The target is eL30, a protein of the large ribosomal subunit, from Euryarchaeota.

Target sequence: MDVNREIKRTVDTGKVILGTNKSINSLKTGNAKMIIYTQNCPKSIKEDILYYSKISSIPILEFGGTSLELGTVCGKPFLVSVMAVMSPGESNILSGGKVYGN

The site of interest combines the target's Leu18 to Lys22 segment, the helical residues Leu68 and Thr72, and a loop running from Gly75 to Ser81 into a strand at Val82. The binder is a nanobody, with variable loops called CDR1, CDR2 and CDR3.

Starting sequence: QVQLQESGGGLVQAGGSLRLSCTVSGRSISDSALGWFRQAAGKGREFVAAMSWSTGLTYHTDSVKGRFTISKDSAKNTMYLQMNSLKPEDTAVYYCAHDNPDSGGYDESDWVNWGQGTQVTVSS

Predicted complex (target, then binder):
């Protein structure tokens, strides 16, 4: 899977939340289909994502780049450390996620 | 530390134009976006537009797309918001800020180092 292309396709054809606070809220309420977070996402935010993903059984995907790179992939000028997939649209992005049980 | 100062607000008739400026001082913002927000009386700050300082990629909210254009002058460390075809609903205090490196998105909470604001009033 070309993760960058599937993320762009999700943004273009699906429904997403961009931003850490709203994305984590969608994870806590169980409304998100998937959470994507960056390698340079702060440790405390990663820990919250892993915890709530396990509780909610919502898959997560670590993006293999920085928040600057994820922002660019999404076609947005701002940094994106965390995003939520609410609908994949025409993308295969949901196939790339895992619920990490450790 | 980054400091931001807005200017260029004023009173203008509907259909008119204004150009806002956001002057950046302090440390470099090369890996950041600068954004414009606005706050109408009695409401929260809402996202208007943003630009990546390094790449020049821009995004405008739908209500201003086609009417407002964000740009920069790197030599002057200044971001601009060219506002054309102004409407009474554009009346607000306009703020600039830069994105929070730990977050990102369209919400006020995703942005930091806010300027003091500049009033734009559009008369009907």
């Amino acid at each position: 899977m070309d993760v960058n292309r599937e993320i762009k396709r999700t943004v273009d054809t699906g429904k997403v939340i961009l931003g850490t606070n709203k994305s984590i809220n969608s994870l806590k309420t169980g409304n998100a289909k998937m959470i994507i977070y960056t390698q340079n996402c702060p440790k405390s935010i990663k820990e919250d994502i892993l915890y709530y993903s396990k509780i909610s059984s919502i898959p997560i995907l670590e993006f293999g780049g920085t928040s600057l790179e994820l922002g660019t992939v999404c076609g947005k000028p701002f940094l994106v450390s965390v995003m939520a997939v609410m609908s994949p649209g025409e993308s295969n992005i949901l196939s790339g996620g895992k619920v990490y049980g450790n | 530390q980054v400091q931001l100062q807005e200017s260029g607000g004023g009173l203008v008739q509907a259909g008119g134009s204004l150009r806002l400026s956001c002057t950046v001082s302090g440390r470099s913002i090369s890996d950041s976006a600068l954004g414009w927000f606005r706050q109408a009386a009695g409401k929260g700050r809402e996202f208007v537009a943003a630009m990546s300082w390094s790449t020049g990629l821009t995004y405008h909210t739908d209500s201003v797309k086609g009417r407002f254009t964000i740009s920069k002058d790197s030599a002057k460390n200044t971001m601009y918001l060219q506002m054309n075809s102004l409407k009474p609903e554009d009346t607000a205090v306009y703020y600039c800020a830069h994105d929070n490196p730990d977050s990102g998105g369209y919400d006020e909470s995703d942005w930091v180092n806010w300027g003091q604001g500049t009033q734009v009033t559009v008369s009907s």

Numbering is sequential along each chain and follows no antibody scheme. All structures and binding changes here are computed, with nothing measured in the lab. The starting design, the first running best, cannot be placed reliably on the target.

## Round 1: D31E

Problem: What does D31E, a longer acidic side chain in the binder's CDR1, do?

Solution: It is predicted to be neutral and is not kept. Neither version has a dependable pose, so there are no contacts to compare.

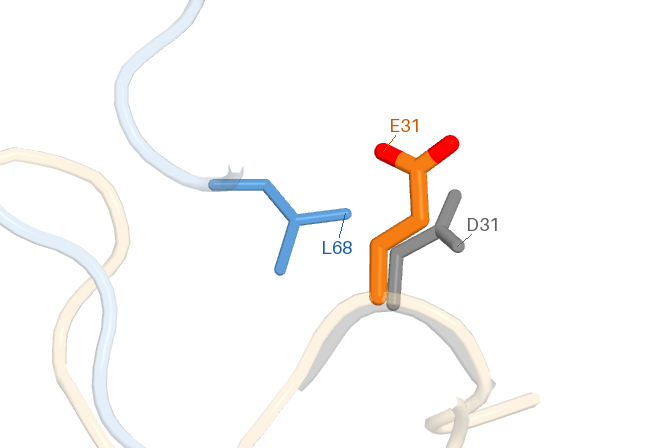
D31E is shown with target Leu68, with the old side chain gray, the new one orange and the target blue. Dashes in these pictures mark polar contacts in a single prediction; only those that persist from model to model count as bonds in the text.

## Round 2: S52I, D107S, D110N

Problem: How does the binder fare with a larger CDR2 side chain, S52I, and the removal of CDR3 charges by D107S and D110N?

Solution: It ranks worse, and the starting design stays. With both poses uncertain, no contact explains the decline.

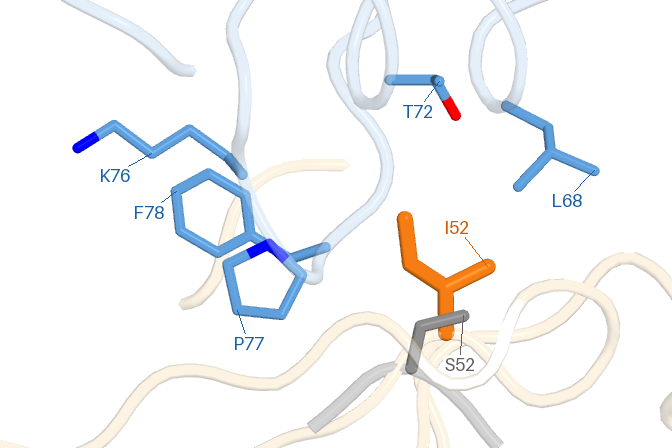
S52I is shown with target Leu68, Thr72, Lys76, Pro77 and Phe78.

## Round 3: D99L

Problem: What follows from D99L, which trades a CDR3 acid for a hydrophobic side chain?

Solution: Predicted binding is weaker, so the substitution is dropped. The binder's placement remains unresolved, leaving the cause unknown.

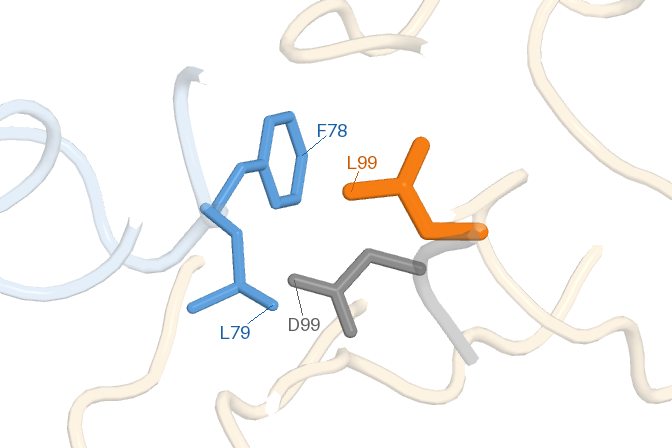
D99L is shown with target Phe78 and Leu79.

## Round 4: G105L

Problem: How does G105L, putting leucine in place of a flexible CDR3 glycine, affect the complex?

Solution: It is predicted to destabilize the complex and is discarded. Leucine may restrict the loop, but there is no trustworthy pose to check this against.

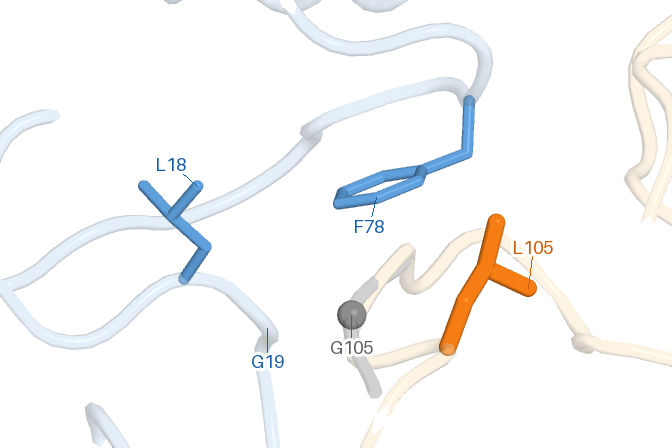
G105L is shown with target Leu18, Gly19 and Phe78.

## Round 5: S103V

Problem: What happens when S103V replaces a small polar CDR3 residue with a branched, nonpolar one?

Solution: The substitution is predicted to be deleterious, and the starting design remains the running best. Again, no reliable contacts show why.

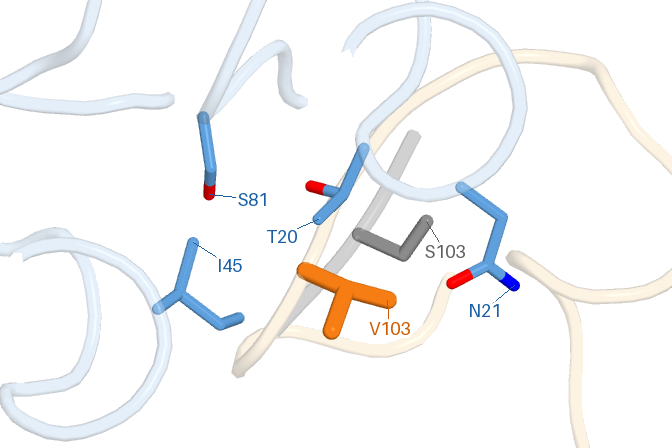
S103V is shown with target Thr20, Asn21, Ile45 and Ser81.

## Round 6: D99H

Problem: What does D99H, replacing a CDR3 acid with histidine, do?

Solution: It ranks far better and becomes the running best. The binder now takes a well-defined pose, with its His99 against target Phe78. Since leucine here ranks worse, losing the charge seems insufficient by itself. Histidine's flat, polar ring probably suits the aromatic neighbor in a way that leucine does not.

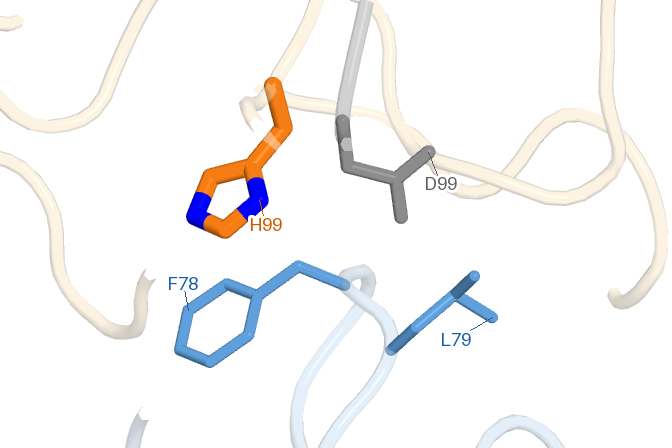
D99H is shown with target Phe78 and Leu79.

## Round 7: L57F, D102E, G105S

Problem: How do three enlargements, L57F in CDR2 with D102E and G105S in CDR3, fare together?

Solution: Predicted binding is far weaker, and none is kept. In the running best, binder Leu57 rests on target Gly75, Lys76 and Pro77, Asp102 shares a backbone hydrogen bond with target Thr20, and Gly105 grazes target Phe78. The variant loses its defined pose. Crowding is plausible, but no single substitution can be blamed.

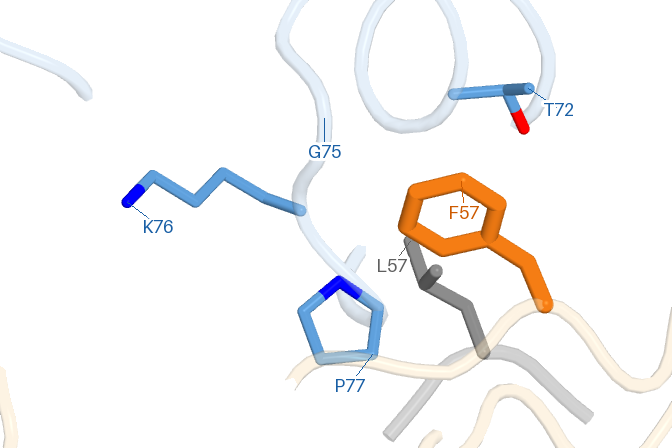
L57F is shown with target Thr72, Gly75, Lys76 and Pro77.

## Round 8: S52G

Problem: What is the effect of S52G, which removes a small CDR2 side chain?

Solution: It is predicted to destabilize the complex greatly, so Ser52 stays. This serine sits against target Pro77, and with glycine the placement becomes uncertain. Glycine may both remove a close fit and loosen CDR2.

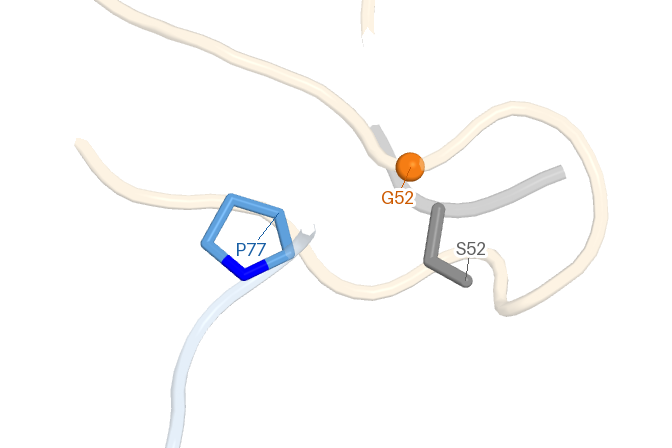
S52G is shown with target Pro77.

## Round 9: D110Y

Problem: How does D110Y, exchanging a CDR3 acid for an aromatic ring, rank?

Solution: It ranks far worse and is dropped. Binder Asp110 forms a salt bridge with target Lys22, whereas the variant has no reliable pose. Tyrosine cannot supply the negative charge, a likely reason for the loss.

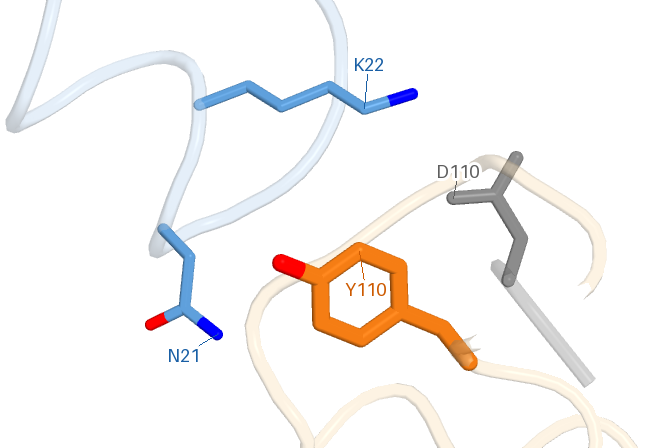
D110Y is laid onto the earlier design's pose, with target Asn21 and Lys22.

## Round 10: T58N

Problem: What comes of T58N, a swap between polar residues in CDR2?

Solution: Predicted binding is about the same, and Thr58 is retained. Neither residue touches the target consistently, which may explain the tolerance.

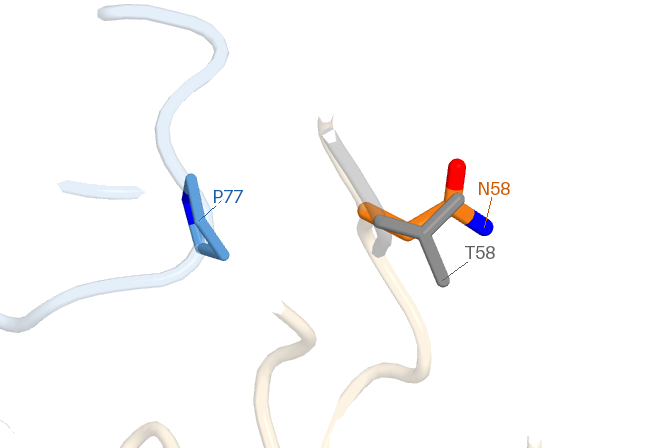
T58N is shown with target Pro77.

## Round 11: D31M, G105D, W111Y

Problem: What happens when D31M removes a CDR1 charge, G105D adds one in CDR3, and W111Y shrinks a CDR3 ring?

Solution: The combination is predicted to strengthen binding and becomes the running best. Binder Met31 lies against target Leu68, as Asp31 did, and is plausibly a better hydrophobic match. Where Gly105 only brushed target Phe78, Asp105 rests against it and forms a salt bridge with target Lys76. Neither ring at binder position 111 makes a consistent contact.

Elsewhere, binder Leu57, Pro101 and Asp102 gain contacts with target Thr72, Leu79 and Gly19, respectively. Binder Ala33 leaves target Pro77, Leu57 leaves target Lys76, and Gly104 loses its backbone hydrogen bond to target Leu18. The credit belongs to the substitutions as a group.

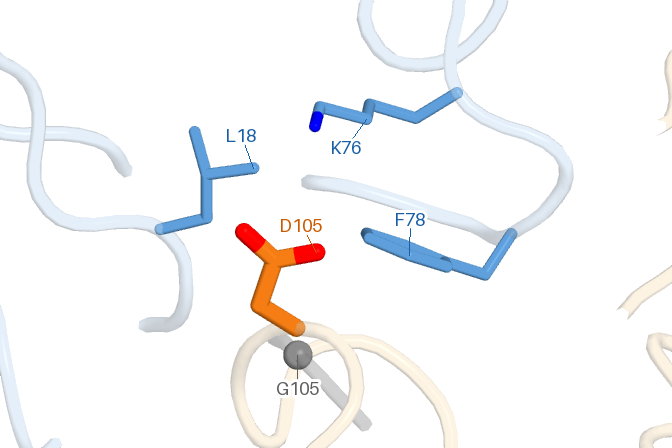
G105D is shown with target Leu18, Lys76 and Phe78.

## Round 12: S30G, M51R, S54A

Problem: How does the binder respond to S30G in CDR1, with M51R and S54A in CDR2?

Solution: The set is predicted to be beneficial and is carried forward. Direct contacts do little to explain this: binder position 30 has no consistent contact either way, 51 still skims target Pro77, and 54 loses a faint touch on target Leu68.

Nearby, binder Ala33 shifts from target Phe78 to Pro77, Ala50 meets target Phe78, and Leu57 regains target Lys76. Binder Asp105 loses its salt bridge, and Tyr106 comes off target Pro77. The substitutions may act indirectly by adjusting how the loops sit.

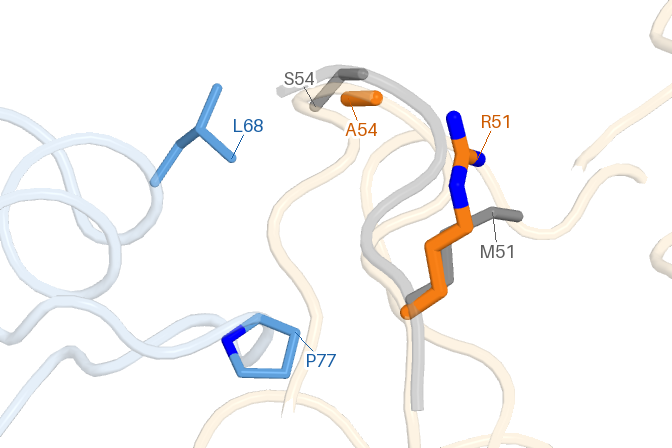
M51R and S54A are shown with target Leu68 and Pro77.

## Round 13: Y106W

Problem: What does Y106W, a larger aromatic side chain in CDR3, do?

Solution: It is predicted to weaken binding sharply and is not kept. Binder Tyr106 hydrogen bonds to target Lys76 and leans on target Phe78, while the variant cannot be placed with confidence. Tryptophan lacks the hydroxyl and may be too bulky for this space.

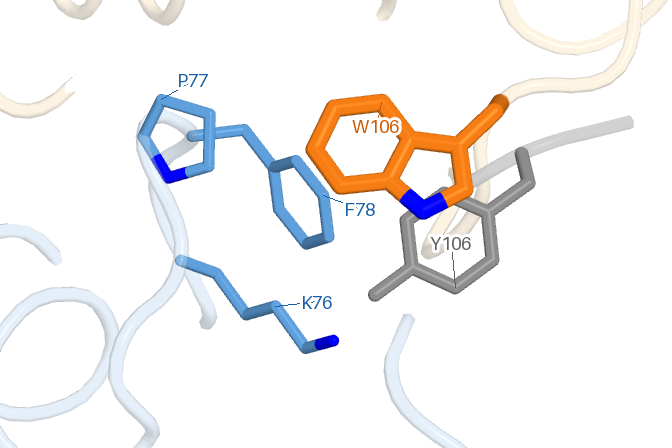
Y106W is shown with target Lys76, Pro77 and Phe78.

## Round 14: D105N

Problem: What follows from D105N, which removes a CDR3 charge while nearly preserving shape?

Solution: The design ranks far worse, so Asp105 stays. Asn105 keeps the contact with target Phe78 and adds a hydrogen bond to the backbone of target Leu18, while binder Leu57 gains target Gly75. However, binder Asp102 loses its contact with target Gly19 and its hydrogen bonds to the backbone of target Thr20.

The new bond may pull CDR3 out of position. The Asp105 salt bridge is already absent from the running best, so breaking it is not the explanation.

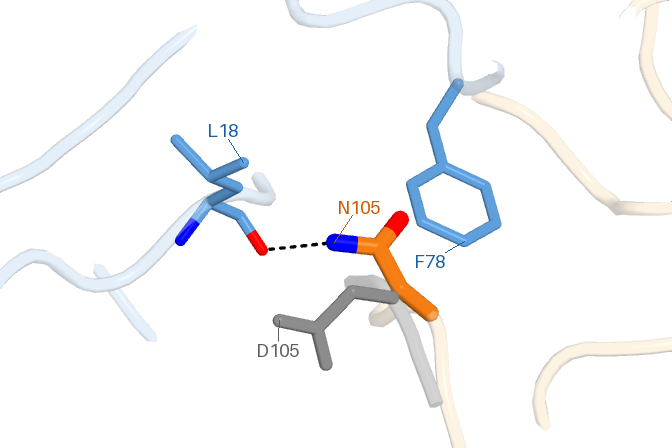
D105N is shown with target Leu18 and Phe78.

## Round 15: S32K, H99S, Y111W

Problem: How does S32K in CDR1 fare alongside H99S and Y111W in CDR3?

Solution: Together they are predicted to be strongly deleterious and are discarded. Beforehand, binder Ser32 grazes target Leu79, while His99 meets target Phe78 and Tyr111 brushes it. Afterwards the pose is uncertain. Losing the histidine ring is a plausible cause given round 6, though the other substitutions may contribute.

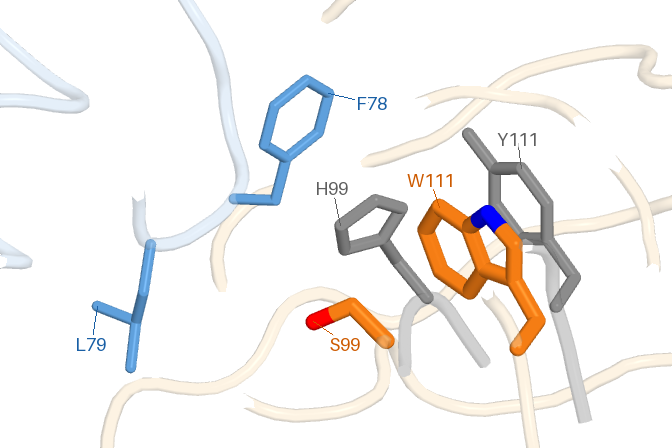
H99S and Y111W are shown with target Phe78 and Leu79.

## Round 16: T58S, H99L, Y106E

Problem: What results from T58S in CDR2, with H99L and Y106E in CDR3?

Solution: Predicted binding is much weaker, and the running best stands. Binder Thr58 only skims target Pro77, but His99 and Tyr106 both lie against target Phe78, and Tyr106 also bonds to target Lys76. The variant has no dependable pose, perhaps because both rings are gone, although their effects cannot be separated here.

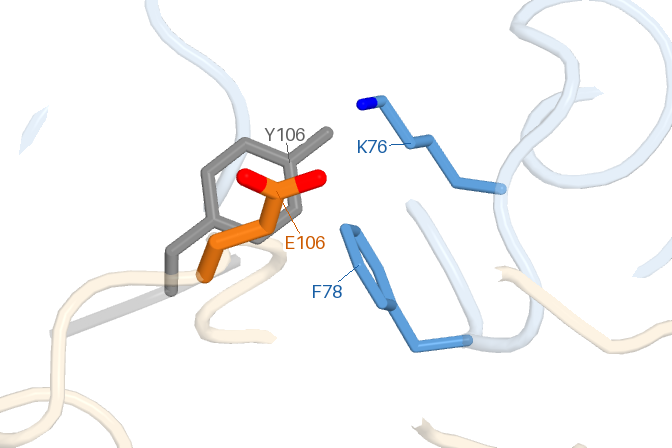
Y106E is shown with target Lys76 and Phe78.

## Round 17: Y59R, D102G, Y111G

Problem: What happens when Y59R adds a CDR2 charge while D102G and Y111G put glycines into CDR3?

Solution: The set is predicted to destabilize the complex severely and is dropped. In the running best, binder Tyr59 rests on target Pro77, and Tyr111 lightly touches target Phe78. Binder Asp102 nestles against target Gly19, Thr20 and Ser81, with hydrogen bonds to Thr20, Leu79, Ser81 and Val82. The variant's placement is unresolved. Losing that network could be responsible, as could lost ring contacts or a floppier loop.

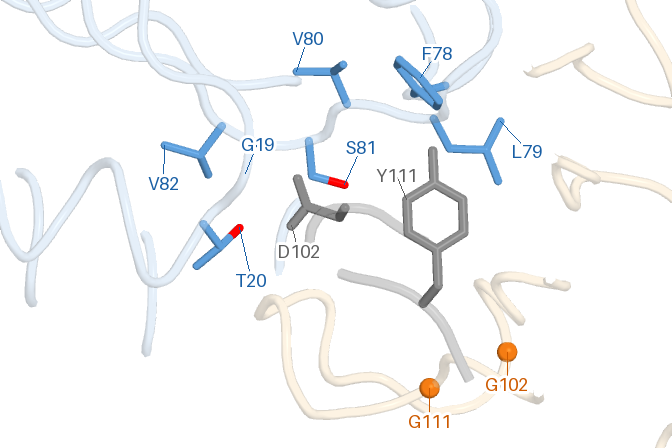
D102G and Y111G are laid onto the earlier design's pose, with target Gly19, Thr20 and Phe78 through Val82.

## Round 18: Y106L

Problem: How does Y106L, exchanging a CDR3 ring for an aliphatic side chain, rank?

Solution: It ranks far worse, and Tyr106 stays. The tyrosine's hydrogen bond to target Lys76 and contact with target Phe78 give way to an uncertain pose. Together with Y106W, this suggests that neither hydrophobicity nor an aromatic ring alone is enough here.

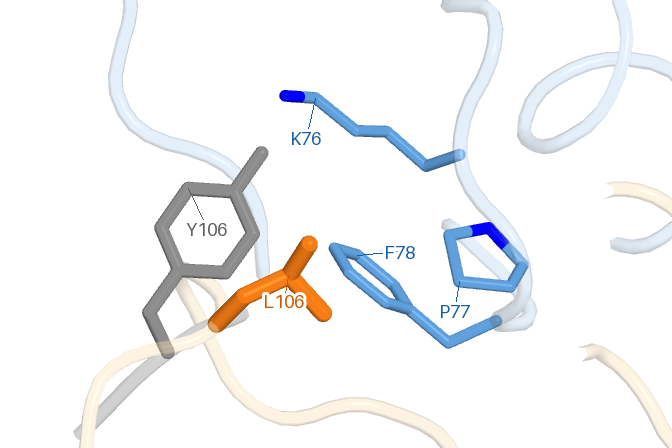
Y106L is shown with target Lys76, Pro77 and Phe78.

## What the predictions favor

The overall best is the design from round 12, which ranks far better than the start. It carries S30G, D31M, M51R, S54A, D99H, G105D and W111Y, and its interface is predicted with confidence.

Final sequence: QVQLQESGGGLVQAGGSLRLSCTVSGRSIGMSALGWFRQAAGKGREFVAARSWATGLTYHTDSVKGRFTISKDSAKNTMYLQMNSLKPEDTAVYYCAHHNPDSGDYDESDYVNWGQGTQVTVSS

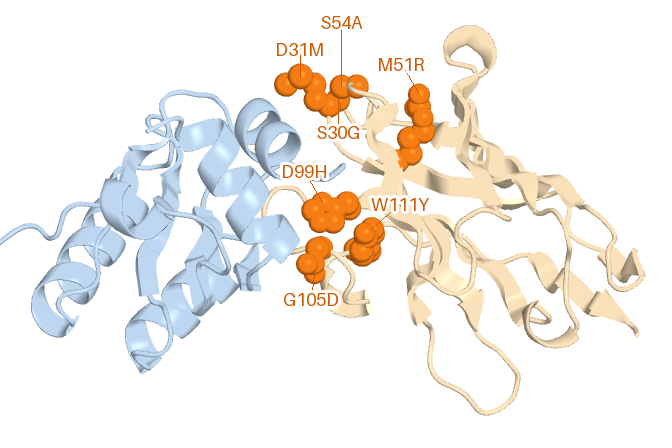
The whole final complex is shown with the target pale blue, the binder pale orange and side chains that differ from the start as orange spheres.

The predictions favor a binder that surrounds the target's Lys76 to Leu79 loop. Against target Phe78, single substitutions support histidine at binder position 99, aspartate at 105 and tyrosine at 106, which also hydrogen bonds to target Lys76. Around target Pro77, they support a small serine at 52, accompanied in the model by binder Ala33, Leu57 and Tyr59.

Beyond that loop, the favored design offers acidic Asp107 and Asp110 to target Lys22, a short hydrogen-bonding Asp102 to target Thr20 and Ser81, and nonpolar Met31 to target Leu68. Of these binder residues, only Asp110 is supported by an isolated substitution.

The predictions disfavor aspartate or leucine at binder position 99, glycine at 52, asparagine at 105, tryptophan or leucine at 106, and trading the charge at 110 for tyrosine. Even conservative substitutions near target Phe78 can greatly weaken predicted binding, so shape and hydrogen bonding there are best preserved together.